Recognition of a polar site on an orphan protein by a helical minibinder

A polar protein surface is already well served by water, and a binder must replace the interactions it displaces. The target here, an orphan protein from Pseudomonadota, posed that problem to a minibinder of 66 residues. All structures and binding outcomes below were computed by a predictive model, and none was measured experimentally.

Target sequence: MKLINSVIYSSFISYLFISATQAAADPICDVTAQSFAHIQQRHCTAGVQASQFLPQYCATIQDAQQFCEQVQNATNKSRTVQPDSRIRYDANLGMVVGTQQEKCARLIIKPNGEVVTQFPELNGAPGNCF

Starting binder sequence: QKSEEDKEYERAYAAYQELKGKNPKLTLSTFLDIWMKIYDEALKKAPKPTKKTLKKIKAKAKKAAA

The predicted pose of the binder on its target:
Amino acid sequence: MKLINSVIYSSFISYLFISATQAAADPICDVTAQSFAHIQQRHCTAGVQASQFLPQYCATIQDAQQFCEQVQNATNKSRTVQPDSRIRYDANLGMVVGTQQEKCARLIIKPNGEVVTQFPELNGAPGNCF
Amino acid sequence: QKSEEDKEYERAYAAYQELKGKNPKLTLSTFLDIWMKIYDEALKKAPKPTKKTLKKIKAKAKKAAA
């Protein structure tokens, strides 16, 4: 791990816990029971006018949690802070995740990490979905 | 081409801007939370939200901003 240069060391070269005051990394996404219910109702239910996940991303809250971490950890992604301070990720996952052959996904979290929603995103959406 | 999700966000944002003028304590974050909850409830009963859905969202948002 690289040292954070935001802390001024005194003449004691004691490698202490450094209270990091640098620009914080985004919190790890957290799928709650409430956000999972929303995702299932909107994006895991046939006939709803919204993008739909393949079933393996919808079966349990753990499936949804693993998926949001996959989006946050994707190398091919963009990050946007929305006007309400929610953080939006758009990631190209390189594999089909949605019922209309979507290979991209959008994840929206609150500043505390709570997942608001996630869904498959078709090509041509923001975030390098080709 | 805009996704259904982008179209919904734009509709919600426009509704917020309309209400913000008369409800200055209303934040976008609070409005979007209310929108999503009530929109999801409505979609259990119909494929699209109705004028009643939007009225309910606005009423709840005004109450939250009071």
């Amino acid at each position: 791990m690289k040292l954070i240069n935001s802390v001024i060391y005194s003449s004691f070269i004691s490698y202490l816990f450094i209270s990091a005051t640098q620009a914080a990394a985004d919190p790890i996404c957290d799928v709650t029971a409430q956000s999972f219910a929303h995702i299932q109702q909107r994006h895991c239910t046939a006939g709803v006018q919204a993008s739909q996940f393949l079933p393996q991303y919808c079966a349990t809250i753990q499936d949804a949690q693993q998926f949001c971490e996959q989006v946050q950890n994707a190398t091919n992604k963009s990050r946007t802070v929305q006007p309400d301070s929610r953080i939006r990720y758009d990631a190209n996952l390189g594999m089909v995740v949605g019922t209309q052959q979507e290979k991209c996904a959008r994840l929206i979290i609150k500043p505390n990490g709570e997942v608001v929603t996630q869904f498959p995103e078709l090509n041509g959406a923001p975030g390098n979905c080709f | 081409q805009k996704s259904e999700e982008d179209k919904e966000y734009e509709r919600a944002y426009a509704a917020y801007q309309e209400l913000k003028g008369k409800n200055p304590k209303l934040t976008l974050s609070t409005f979007l939370d209310i929108w999503m909850k009530i929109y999801d409830e409505a979609l259990k009963k119909a494929p699209k939200p109705t004028k009643k859905t939007l009225k309910k969202i606005k009423a709840k948002a005004k109450k939250a901003a009071a």

The binder's first helix reached the target's Arg42, His43, Ser51, Pro83, Arg106 and Phe119. Its second ran from the target's Pro83, Asp84 and Arg86 past Val116 to His38, Gln41 and Arg42. A script chose edits to the binder, and each variant was compared with the parent sequence, the best design up to that point.

With arginine in place of Asp40, in the second helix, predicted affinity fell sharply. The aspartate had rested against the target's His38, hydrogen-bonded to it and formed a salt bridge with Arg42. The variant could not be placed reliably on the target, but a positive charge facing Arg42 would plausibly turn attraction into repulsion.

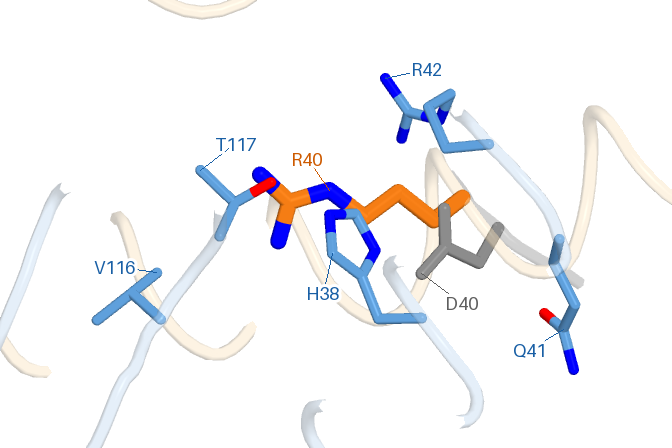
Arginine (orange) in place of Asp40 (gray), overlaid on the parent's pose, with target His38, Gln41 and Arg42 (blue). These views use one predicted model apiece and draw its polar contacts as dashes; only those that persist from model to model count as bonds in the text.

Arginine in place of Met36 and serine in place of Leu43, both in the second helix, greatly lowered predicted affinity. The arginine kept methionine's contacts with target His38 and Val116 and hydrogen-bonded to the Val116 backbone. The serine exchanged packing against target Arg42 for a hydrogen bond to Gln41. Elsewhere, binder Asp40 lost its salt bridge and Glu5 lost a hydrogen bond to target Ser51.

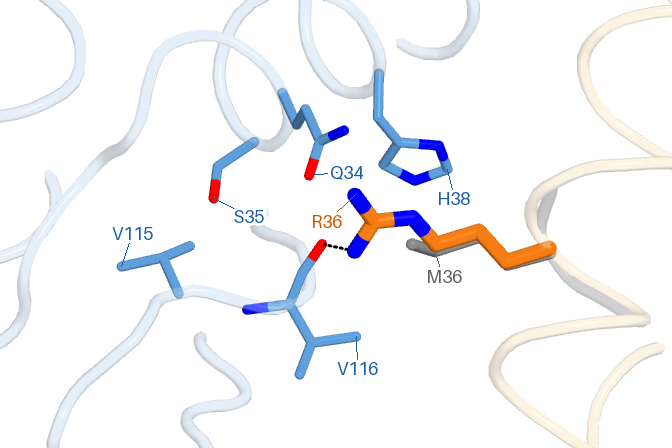
Arginine in place of Met36, with target Gln34, His38 and Val116.

A variant with only serine in place of Leu43 was expected to be a weaker binder. Leucine had lain against target Arg42, whereas serine found no lasting partner. An arginine offers a hydrocarbon stem as well as a charge, and serine was probably too short and polar to cover it.

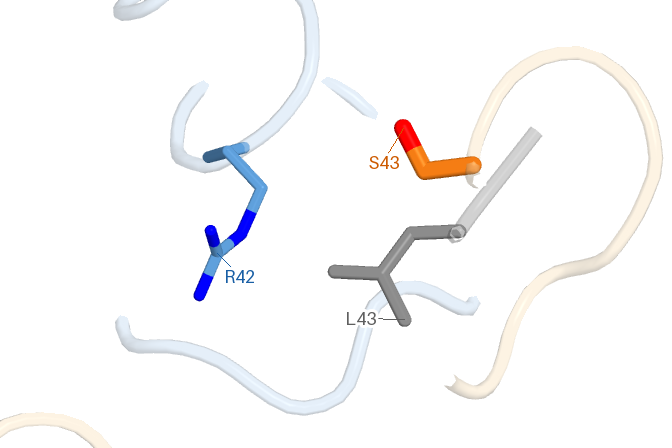
Serine in place of Leu43, with target Arg42.

Arginine in place of Met36, taken alone, sent predicted affinity steeply down. It still touched target His38 and gained the hydrogen bond to the Val116 backbone, but methionine's packing against Val116 was gone. The new bond apparently did not repay the cost of confining a charge where a nonpolar chain had been.

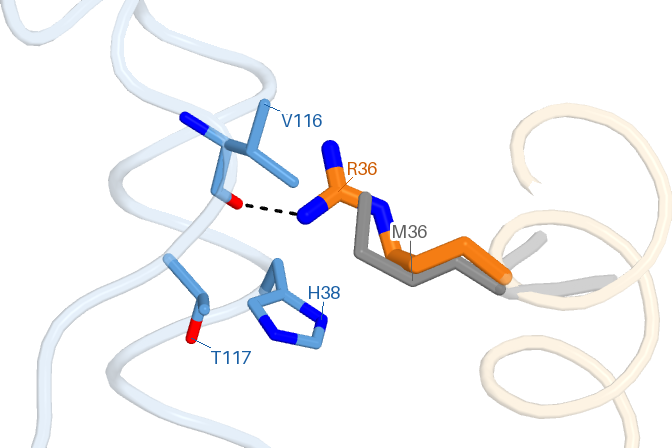
Arginine in place of Met36, with target His38, Val116 and Thr117.

With aspartate in place of Ser29, in the second helix, predicted affinity rose. Serine had only grazed the target's Asp84 and Arg86. Aspartate formed salt bridges with target Arg86 and Lys110, plus a backbone hydrogen bond with Arg86. Binder Asp33 already engaged the same basic pair, which seemed able to accommodate more negative charge. This variant became the parent sequence.

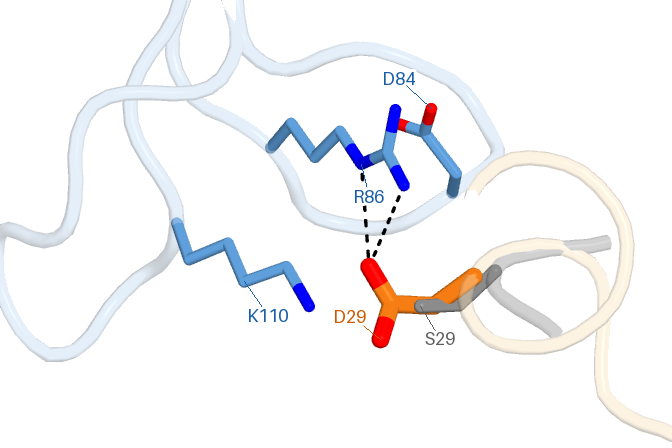
Aspartate in place of Ser29, with target Asp84, Arg86 and Lys110.

Arginine in place of Met36, joined by glutamate in place of Ala46, was expected to give a much weaker binder. The arginine again traded packing against target Val116 for a hydrogen bond to its backbone. Position 46, in a binder loop, made no persistent contact with either side chain.

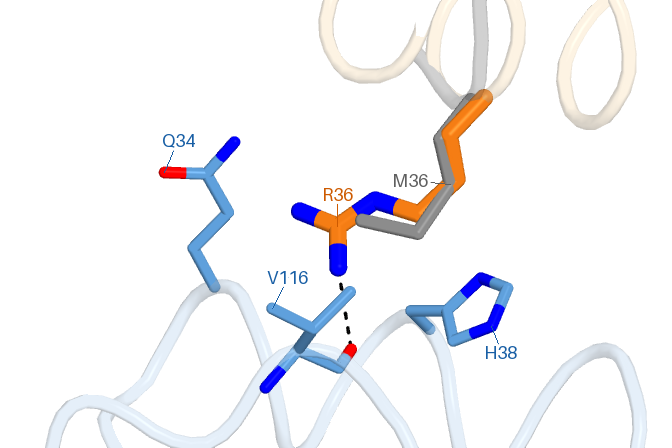
Arginine in place of Met36, beside target Gln34, His38 and Val116.

When arginine in place of Met36 was the only edit to the new parent sequence, predicted affinity again fell far. The same exchange occurred at target Val116. The loop edit was therefore unnecessary for a large loss, and binder Asp29 had not made the arginine tolerable.

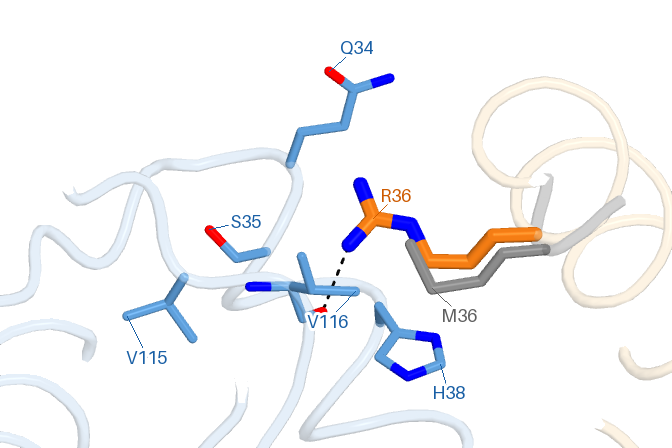
Arginine in place of Met36, with target Ser35, His38 and Val116.

Combining arginine in place of Met36 with leucine in place of Pro47 lowered predicted affinity. The arginine behaved as before, and neither residue at loop position 47 held on to the target. Binder Tyr13 gained contact with target Pro83, though the contacts did not establish why this loss was milder than with arginine alone.

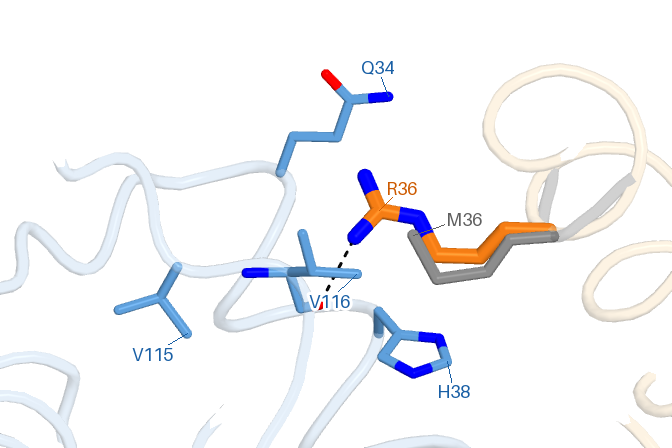
Arginine in place of Met36, with target His38, Val115 and Val116.

Serine in place of Asp29 and phenylalanine in place of Lys44 brought a large fall in predicted affinity. Restoring serine removed the salt bridges to target Arg86 and Lys110. The phenylalanine lay against target Thr45 and Val48, leaving lysine's partner Gln41, which also lost its backbone hydrogen bond with binder Asp40. The reversion probably contributed, while the ring's own effect remained unknown.

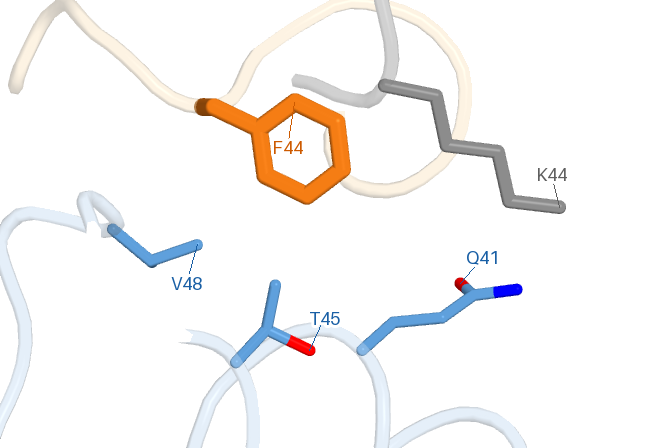
Phenylalanine in place of Lys44, with the parent overlaid on the new pose, beside target Gln41, Thr45 and Val48.

A variant carrying arginine in place of Tyr9 and tryptophan in place of Tyr39 was expected to be a far weaker binder. Tyr9, in the first helix, had brushed target Gln82, Pro83 and Asp84, and Tyr39 had leaned on target Arg42. No dependable arrangement of the complex emerged, so the added charge, the larger ring or both could have been responsible.

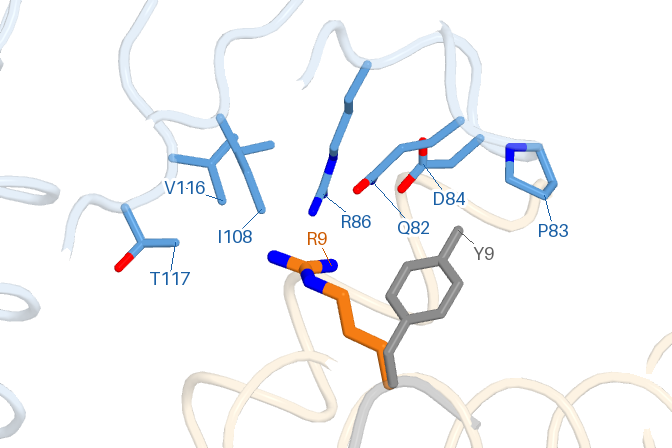
Arginine in place of Tyr9, overlaid on the parent's pose, with target Gln82, Pro83, Asp84 and Arg86.

With phenylalanine in place of Leu32 and isoleucine in place of Tyr39, predicted affinity dropped heavily. Leucine had touched target Asp84 and Arg86, but phenylalanine kept only Arg86. Isoleucine scarcely reached target Arg42, which the tyrosine had covered. Binder Leu28, Asp29 and Asp33 also lost interactions, suggesting that the altered shapes disturbed the seating of the second helix.

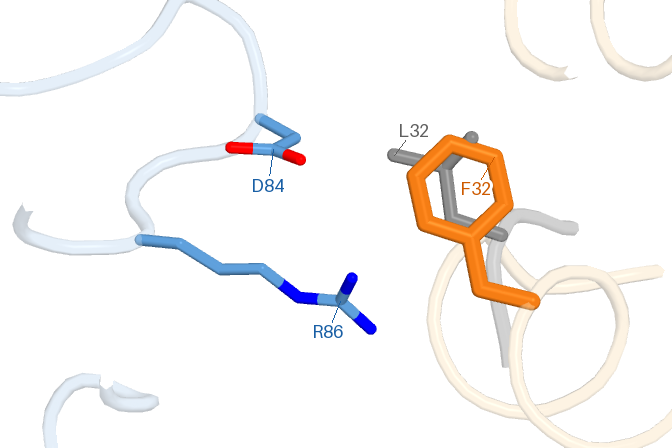
Phenylalanine in place of Leu32, with target Asp84 and Arg86.

Glutamate in place of Met36 was predicted to weaken binding greatly. It formed a salt bridge with target Arg86 but abandoned His38 and Val116, and binder Asp40 lost its backbone hydrogen bond with target Gln41. Charges of both signs had now fared poorly here, which pointed to nonpolar packing as methionine's contribution.

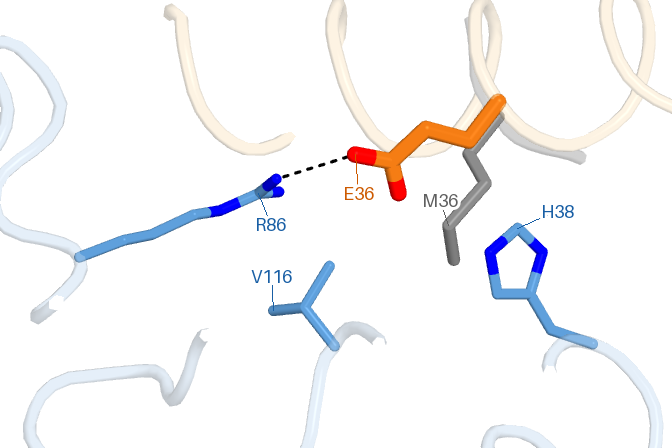
Glutamate in place of Met36, with target His38, Arg86 and Val116.

Aspartate in place of Glu5, together with tryptophan in place of Leu32, cut predicted affinity severely. The shorter acid retained target Phe119 but lost His43, while tryptophan kept target Arg86 and exchanged Asp84 for Val116. The binder shifted, gaining contacts through Tyr9 and Tyr13 and losing others through Leu28, Asp29 and Asp33. Preserving charge and hydrophobic character seemed insufficient when size changed.

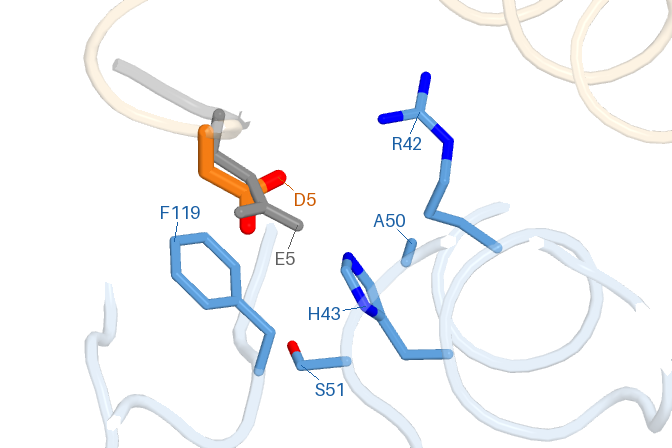
Aspartate in place of Glu5, with target His43, Ser51 and Phe119.

A variant carrying glutamate in place of Ala46 and alanine in place of Lys60, in the third helix, was expected to be a stronger binder. Neither position touched the target consistently, before or after. However, binder Glu4 gained a hydrogen bond to target Gln49, and binder Pro47 settled against target Val48 and formed a main-chain hydrogen bond with Gln49. Binder Asp40 stopped packing against target His38 but kept its hydrogen bond. Both edits made the binder more negative, which may have suited the basic site, or the loop may have adjusted. Neither could be credited alone, and both passed into the parent sequence.

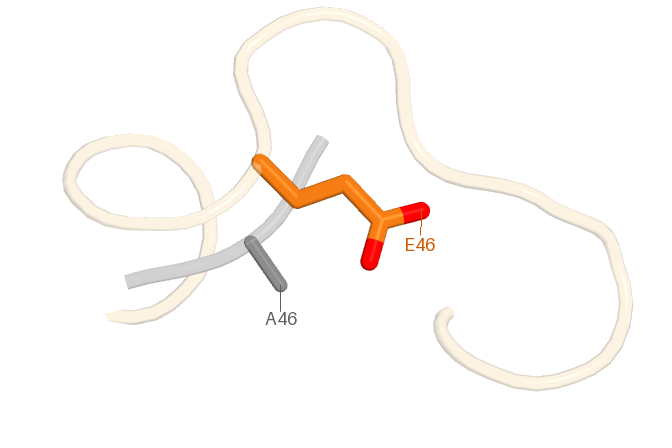
Glutamate in place of Ala46, with no target residue near enough to be drawn.

Methionine in place of Glu8 and glutamate in place of Leu32 made predicted affinity plunge. Glu8 had paired with target Arg42, and Leu32 had fitted against target Asp84 and Arg86. The variant's position was too uncertain to assign contacts. Removing a salt bridge and setting an acid beside Asp84 were both plausible costs.

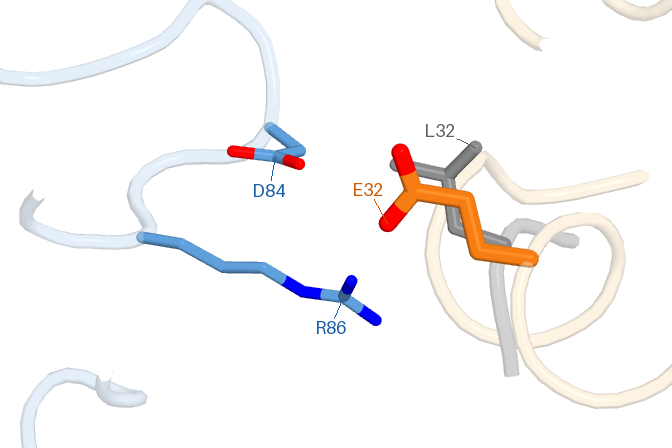
Glutamate in place of Leu32, overlaid on the parent's pose, with target Asp84 and Arg86.

With arginine in place of Leu28, the design was expected to be a much weaker binder. Leucine had covered target Pro83 and Asp84. Arginine touched only Asp84, without forming a salt bridge, so a nonpolar contact seemed to have been surrendered for little. Binder Asp40 shifted its packing from target Gln41 to His38, and contacts with target Val48 and Gln49 were lost.

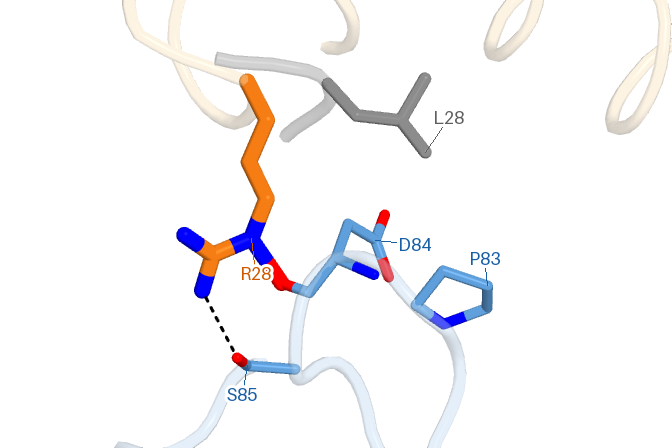
Arginine in place of Leu28, with target Pro83, Asp84 and Ser85.

Tyrosine in place of Asp40 caused a steep fall in predicted affinity. The aspartate had linked target His38, Gln41 and Arg42, and no trustworthy placement was found for the variant. Since a neutral ring, like arginine, was a poor substitute, the position probably depended on a compact side chain with a negative charge.

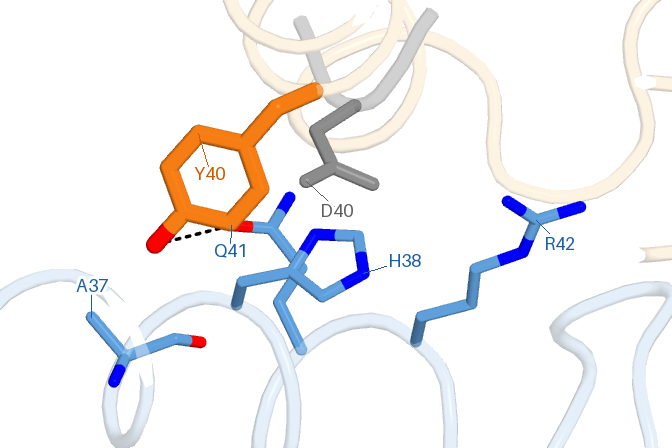
Tyrosine in place of Asp40, with target His38, Gln41 and Arg42.

With asparagine in place of Tyr9 and methionine in place of Tyr13, predicted affinity was far lower. In this parent sequence, Tyr9 lay against target Gln82 and hydrogen-bonded to Asp84, while Tyr13 skimmed Pro83. Neither replacement maintained a contact, and binder Glu4 and Glu5 lost hydrogen bonds to target Gln49 and Ser51, respectively. One or both rings may have helped seat the first helix.

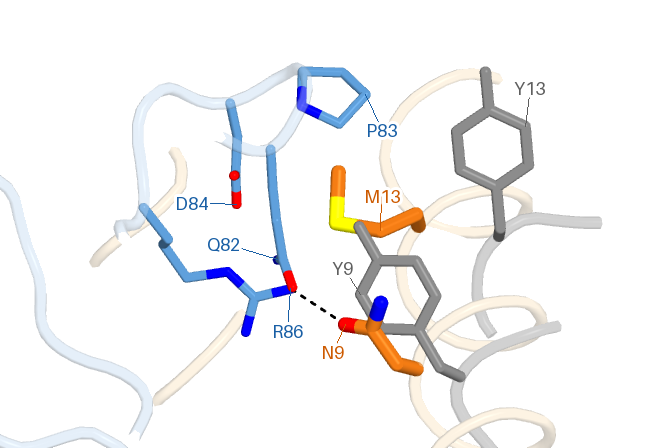
Asparagine in place of Tyr9 and methionine in place of Tyr13, with target Gln82, Pro83 and Asp84.

The best design carried aspartate in place of Ser29, glutamate in place of Ala46 and alanine in place of Lys60. It was expected to be a far stronger binder than the starting design, and its interface was predicted with confidence.

Final binder sequence: QKSEEDKEYERAYAAYQELKGKNPKLTLDTFLDIWMKIYDEALKKEPKPTKKTLKKIKAAAKKAAA

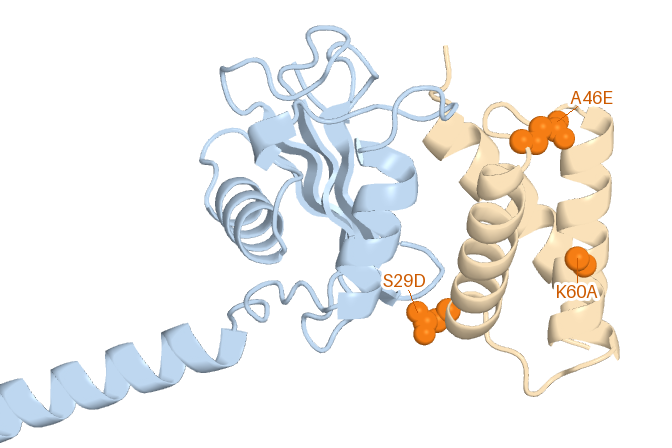
The final complex, with the target pale blue, the binder pale orange and the changed side chains as orange spheres.

The predictions favored acids facing the target's basic residues: binder Asp29 and Asp33 at Arg86 and Lys110, and a compact Asp40 at Arg42 and the neighboring His38. Binder Glu8 and Asp6 also paired with target Arg42 and Arg106, respectively, and Glu5 reached target His43, Ser51 and Phe119, although none of these was edited alone. A more negative surface outside the interface may have helped.

Among those charges, the predictions favored uncharged side chains of fitting size: binder Leu28 against target Pro83, Met36 against His38 and Val116, and Leu43 along Arg42. Paired edits gave less direct support for keeping the binder's Leu32 and its tyrosines at 9, 13 and 39. The changes to avoid were a charge at binder position 36, arginine at 28, a small polar residue at 43, a bulky replacement for Asp40 and, less certainly, an aromatic or acidic residue at 32. In these models, a new hydrogen bond or salt bridge was worth most when it left the existing packing intact.